The target is an OmpR/PhoB-type domain-containing protein from Acidobacteriota.

Target sequence: MPKSYSFGDFTIDLDRGCLVRAGEEVKLRPKVYEALKYLIENNNRLVSKEELIRAIWPASFVTDDSLVQCLVEVRRALGDEAQRCIKTVPRRGYMFIAEVNRVSLPRFDETSPVTLLSRSNQRSYRLP

Starting nanobody (the binder), numbered sequentially along the chain: QVQLQESGGGLVQAGGSLRLSCAAAGRIDSIRQMGWFRQAPGKEREFVGTMFGSSGSPYYADSVKGRFIISRDNAKNTVYLQMNSLKPEDTAVYYCAAQAKDYDSGRYSVYWGQGTQVTVSS

Modelled complex:
């Protein structure tokens, strides 16, 4: 169960339910936050307008204008005018394409022999 | 230009069942979503349930989950509400709603039916 998602300068803090950039909260309307979160949770997969509306407004009926406005606000908050984070796939939907890092609390199975073996077999010369 | 017509309302005793229908007619390009709302006297209209036109599962308000079943006949542009184990508090005018794109506008809009009365006697 992830605690946060990171991409670029941004973090989605799932416990606080907010977007953070460089340690400072970026204010989003609740539906805008939900739209961003859903796209990140389904990154690198095409998400149709219908799927987004179903996820964000499950108990109400809205027009496409409501969704379009949420995406405009998401992109403005991310500075994503060039669609480097969220790609519009014409006539089909949207896809979150930025690299996402998922942060979870450690669990007991992370110390299992299989988990430890997998980590030890992935050596890299790419150093910080 | 999309019109919604509800049918199937009426009087039923507590514990009984009733099935509502709503047909969409007009110059319909596609229907994304159809569902049901209800409004009891002196109360705000509340969500009952919805079904998207794709193969998604229905979504229900907590107050009706397990008792009401939504289904769709996409060939007939019709949504159904099977209401089981009815209670007096289910008494309301039931409204059909659709999110549909008509051929003339090319845009999705929300359309509402006129409503059908459901009365559950104790």
């Amino acid at each position: 169960m992830p605690k946060s998602y990171s991409f670029g300068d941004f973090t989605i803090d799932l416990d606080r339910g907010c977007l953070v950039r460089a340690g400072e909260e970026v204010k989003l309307r609740p539906k805008v936050y939900e739209a961003l979160k859903y796209l990140i949770e389904n990154n690198n997969r095409l998400v149709s307008k219908e799927e987004l509306i179903r996820a964000i407004w499950p108990a109400s009926f809205v027009t496409d204008d409501s969704l379009v406005q949420c995406l405009v606000e998401v992109r403005r908050a991310l500075g994503d005018e060039a669609q480097r984070c969220i790609k519009t796939v014409p006539r089909r939907g949207y896809m979150f394409i930025a690299e996402v890092n998922r942060v979870s609390l450690p669990r007991f199975d992370e110390t299992s022999p299989v988990t430890l073996l997998s980590r030890s077999n992935q050596r890299s010369y790419r150093l910080p | 230009q999309v019109q919604l017509q509800e049918s199937g309302g009426g009087l039923v005793q507590a514990g009984g069942s009733l099935r509502l229908s709503c047909a969409a007619a007009g110059r319909i390009d596609s229907i994304r979503q159809m569902g049901w709302f209800r409004q009891a006297p002196g109360k705000e209209r509340e969500f009952v349930g919805t079904m998207f036109g794709s193969s998604g599962s229905p979504y229900y308000a907590d107050s009706v989950k397990g008792r009401f079943i939504i289904s769709r006949d996409n060939a007939k542009n019709t949504v159904y509400l099977q209401m089981n184990s009815l209670k007096p508090e289910d008494t309301a005018v039931y409204y059909c709603a659709a999110q549909a794109k008509d051929y003339d506008s090319g845009r999705y809009s929300v359309y509402w039916g006129q409503g059908t009365q459901v009365t559950v006697s104790s």

All structures and binding effects described here are computed predictions, not measurements.

## Mutant 1

R107E/Y108D/S109N, in CDR3, has a strongly negative predicted effect relative to the starting design. Originally, binder R107 forms a salt bridge with target D65, Y108 rests against target D64, and S109 grazes target T63. The mutant yields no reliable bound structure. Placing acidic side chains opposite these aspartates probably turns attraction into repulsion.

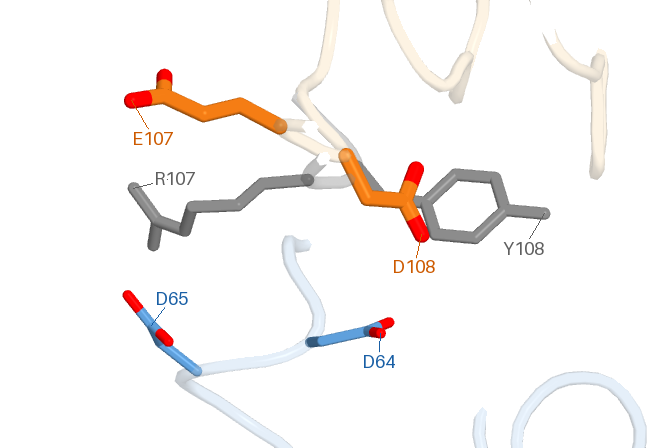
Y108D and R107E near target D64 and D65, superposed on the earlier pose, with old side chains gray, new ones orange and target residues blue. Each close-up shows one of several predicted models, with close polar atoms joined by dashes; the text counts only contacts that most of the models share.

## Mutant 2

The predicted effect of F52W, in CDR2, is positive, and this becomes the best design so far. Like the phenylalanine before it, binder W52 lies against E50, I53 and R54 on a target helix, while binder Y108 loses its packing with target D64. The larger indole may cover the isoleucine and the aliphatic stems of its charged neighbours more fully.

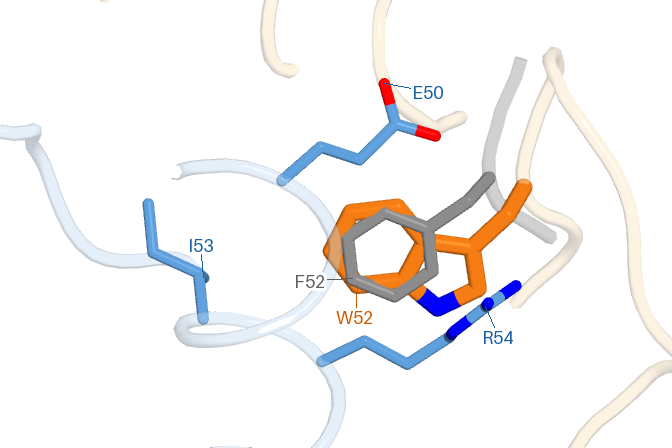
F52W with target E50, I53 and R54.

## Mutant 3

For R32V/M34V/W52F, the predicted effect is strongly negative. In CDR1, binder R32 had touched target E50 and paired with target D64, while M34 only brushed target F61. The replacements remove that charge pair and undo the favorable tryptophan, and no dependable pose emerges. The starting design docks with F52, so the reversion alone is unlikely to explain this.

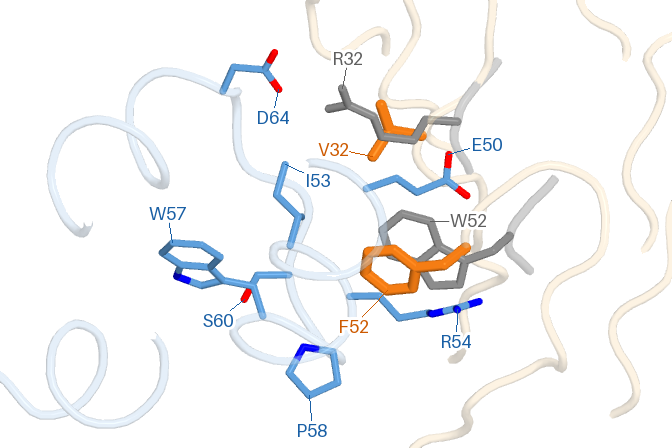
W52F and R32V, superposed on the earlier pose, with target E50, I53, R54, W57, P58, S60 and D64.

## Mutant 4

Q33H/G35S/Y59L has a negative predicted effect. Binder H33 keeps the glutamine's contact with target F61, and S35 presses on that ring where glycine scarcely reached it. Binder L59 still meets target P58 and A59. Elsewhere, binder W52 gains target P58 and Q99 gains F61, but T50 loses F61. The contacts offer no clear explanation, though serine may crowd the ring and leucine may cover the target loop less well than tyrosine.

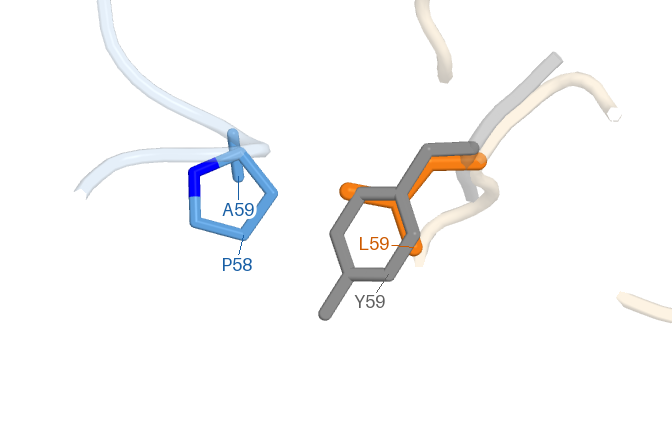
Y59L with target P58 and A59.

## Mutant 5

With G35T/G56Y/A97R, the predicted effect is strongly negative. Binder G35 and A97 had flanked target F61, and G56 had lightly touched target R54. All are small residues replaced by larger ones, and the complex can no longer be modelled with confidence. A plausible cause is that threonine and arginine fill the space F61 needs, although the tyrosine may also contribute.

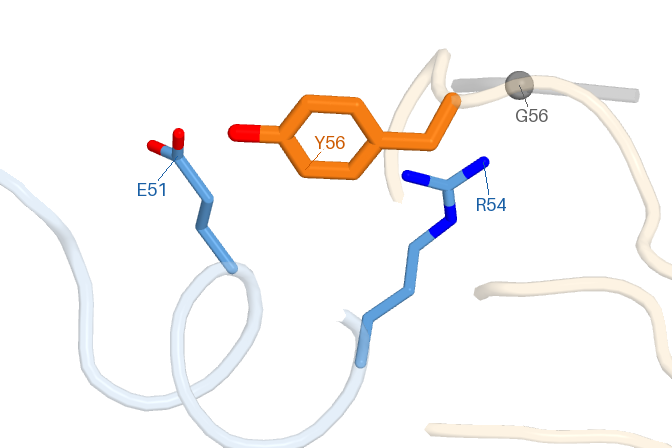
G56Y with target E51 and R54.

## Mutant 6

The CDR2 replacements S54K/S55Y/G56D give a negative predicted effect. Binder S54 and S55 had hydrogen-bonded to target E50 and R54, respectively, whereas the lysine and tyrosine make no lasting contact. Binder D56 gains packing and a salt bridge with target R54, and Q99 reaches target F61. These gains apparently do not offset the loss of short polar side chains suited to the helix surface.

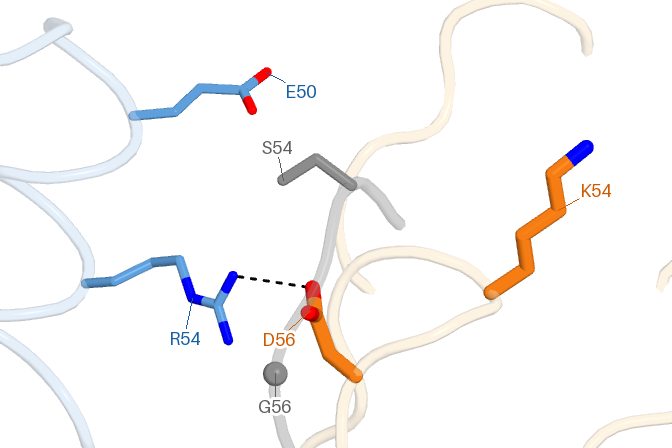
G56D and S54K with target E50 and R54.

## Mutant 7

A strongly negative effect is predicted for S54A/Y59K/A97Q, and its placement on the target is uncertain. Alanine lacks the hydroxyl with which binder S54 could bond to target E50. Lysine replaces the ring that covered target P58 and A59, and glutamine adds polar bulk beside target F61. Any of these could be responsible.

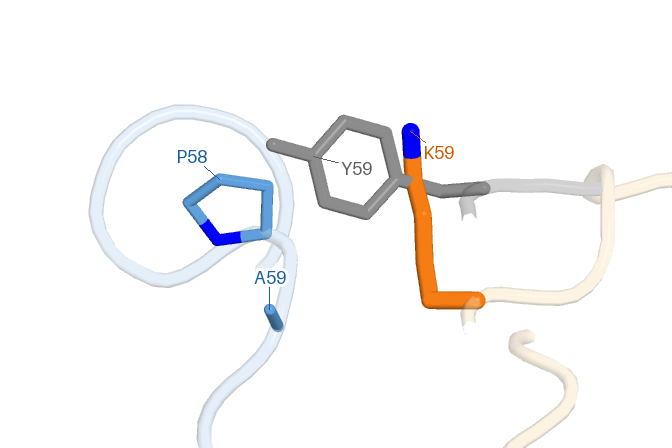
Y59K with target P58 and A59.

## Mutant 8

R32Y/T50Y/Y59W is predicted to have a strongly negative effect. The aromatic replacements remove the salt bridge from binder R32 to target D64, enlarge T50 beside target F61, and enlarge Y59 against target P58 and A59. No trustworthy pose results, perhaps because the surface holding this target loop has little room for larger rings.

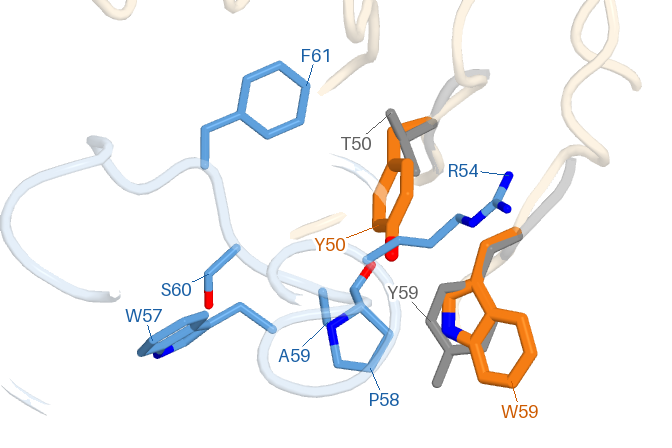
Y59W and T50Y, superposed on the earlier pose, with target R54, W57, P58, A59, S60 and F61.

## Mutant 9

For R32V/Q33R/Y108I, the predicted effect is positive, and all three replacements enter the best design so far. Binder V32 gives up the salt bridge with target D64 and only skims target E50. Binder R33 retains contact with target F61 and adds hydrogen bonds to the backbone of target W57, P58 and S60, a good use of arginine's long reach and multiple donors.

Where binder Y108 had come to touch target D64 only lightly, I108 nestles against target K49, E50, I53 and D64 and hydrogen-bonds to D64 through its backbone. The branched side chain may let CDR3 settle closer. Binder K101 gains packing and a salt bridge with target E50, and Q99 gains target F61, while W52 loses target I53 and S54 loses its bond to E50. No single replacement can be credited, but V32, also present in mutant 3, is evidently tolerable in this setting.

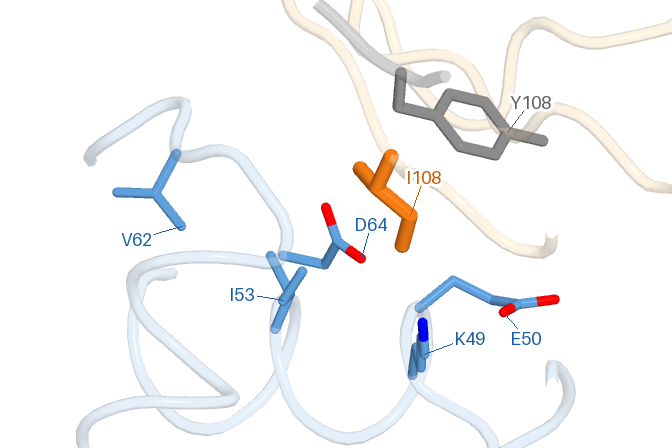
Y108I with target K49, E50, I53, V62 and D64.

## Mutant 10

The predicted effect of S55D/D104Y/S105T is essentially neutral, and the replacements are not retained. Binder S55 has no persistent contact in the best design so far, whereas D55 forms a salt bridge with target R54. Binder positions 104 and 105 remain at the fringe of target R91. A hydrogen bond from the backbone of binder I108 to target D64 disappears, possibly cancelling any gain.

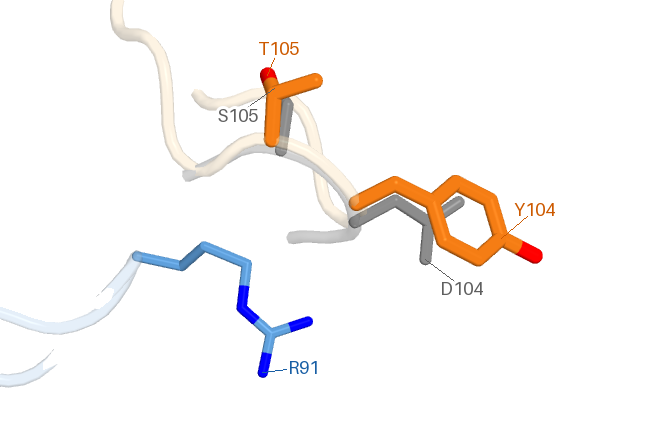
D104Y and S105T with target R91.

## Mutant 11

S55D/P58T/S109D produces a negative predicted effect. Binder D55 again pairs with target R54. Binder position 58 stays clear of the target, and D109, like serine, only grazes target T63. In CDR2, W52 regains target I53 and S54 bonds to target E50 and R54. In CDR3, however, K101 loses its packing and salt bridge with target E50, and G106 loses a backbone hydrogen bond to target K49. The CDR3 losses may weigh more heavily.

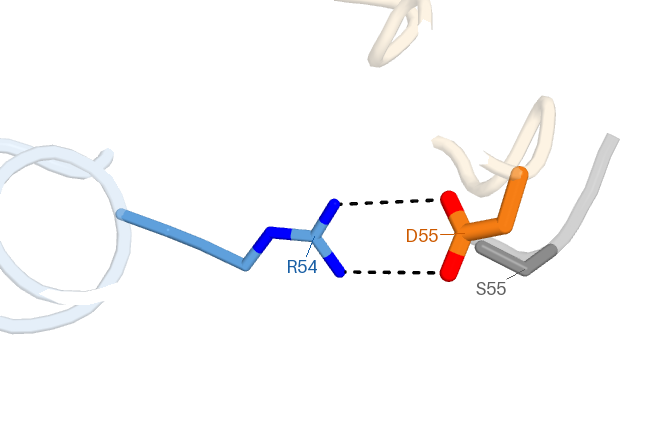
S55D with target R54.

## Mutant 12

For S55D/P58T/S105T, the predicted effect is negative. Binder D55 bridges to target R54, T58 makes no stable contact, and T105 drifts from target R91. Binder K101 no longer packs against target E50, and both G106 and I108 lose contact with target K49. This mutant differs from mutant 10 only in carrying P58T instead of D104Y. Together with mutant 11, that suggests the binder's proline helps indirectly, perhaps by stiffening CDR2.

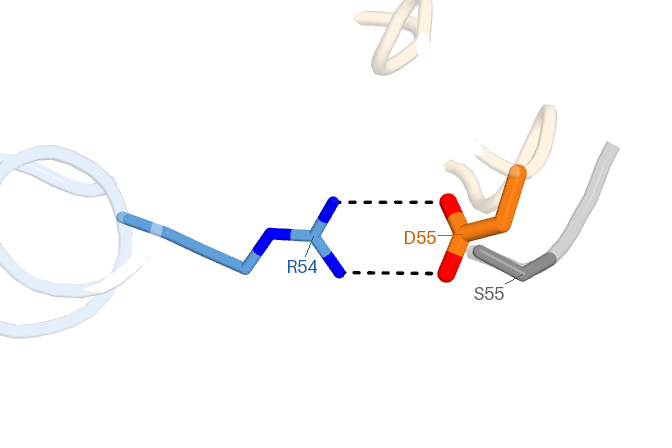
S55D with target R54.

## Mutant 13

R33L/T50D/R107K carries a strongly negative predicted effect, with no convincing bound structure. Leucine cannot reproduce the bonds from binder R33 to the target loop backbone, and D50 would put a charge against target F61. Lysine keeps the charge of binder R107 but may not match its packing on target D64 or its salt bridges with D64 and D65. The first two changes seem chemically more disruptive, though none is tested alone.

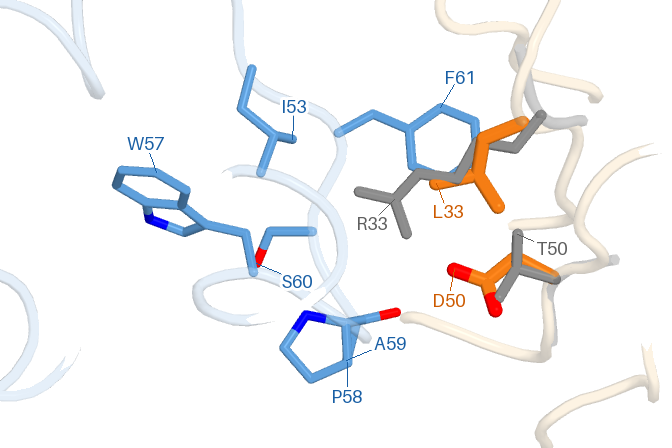
R33L and T50D, superposed on the earlier pose, with target I53, W57, P58, A59, S60 and F61.

## Mutant 14

The effect predicted for S55D/A100T/Y103S is positive, making this the best design so far. Binder D55 forms its salt bridge with target R54, now joined by a hydrogen bond from binder S57. Binder I108 gains target T63, while V110 loses target V62. Binder positions 100 and 103 have no sustained target contact before or after, so they may act through the shape of CDR3. Since D55 also appears in neutral and negative mutants, its salt bridge alone does not account for the gain.

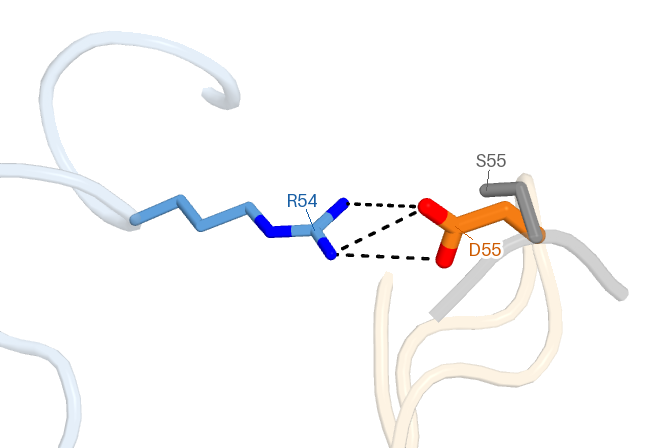
S55D with target R54.

## Mutant 15

G35R has a strongly negative predicted effect. Binder G35 lies at the edge of target F61, and with arginine there no credible complex is obtained. This single replacement suggests that glycine leaves necessary room for the ring, consistent with the negative mutants containing serine or threonine here.

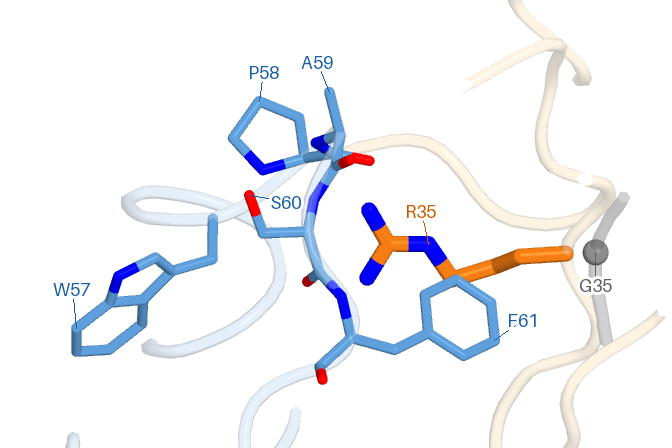
G35R, superposed on the earlier pose, with target W57, P58, A59, S60 and F61.

## Design preferences

The best design overall is mutant 14, carrying R32V/Q33R/F52W/S55D/A100T/Y103S/Y108I. Relative to the starting design, the predicted effect is strongly positive, and the interface is modelled with confidence.

Final sequence: QVQLQESGGGLVQAGGSLRLSCAAAGRIDSIVRMGWFRQAPGKEREFVGTMWGSDGSPYYADSVKGRFIISRDNAKNTVYLQMNSLKPEDTAVYYCAAQTKDSDSGRISVYWGQGTQVTVSS

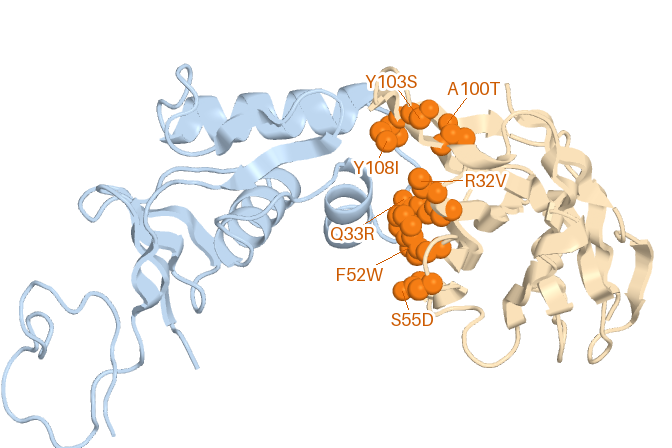
The final complex, with the target pale blue, the binder pale orange and side chains differing from the start as orange spheres.

The predictions favor a snug, largely nonpolar pocket for target F61, lined by binder R33, F37, T50, A97, Q99 and V110, with G35 leaving space. The surrounding target loop suits aromatic cover from binder F47 and Y59, and backbone hydrogen bonds from R33 and Q99.

On the helical surface, the predictions favor tryptophan at binder 52 against target R54, with an acidic D55 and a small polar S57 nearby. Binder K101 complements target E50. A branched hydrophobic residue at binder 108 fits among target K49, I53, T63 and D64, supported by CDR3 backbone hydrogen bonds.

The clearest thing to avoid is a bulky residue at binder 35. Evidence from combined replacements also argues against bulk or charge at binder 50 and 97, acids facing target D64 and D65, and loss of binder P58 or Y59. An added salt bridge is not expected to help if CDR3 loses its hold on target K49 and E50.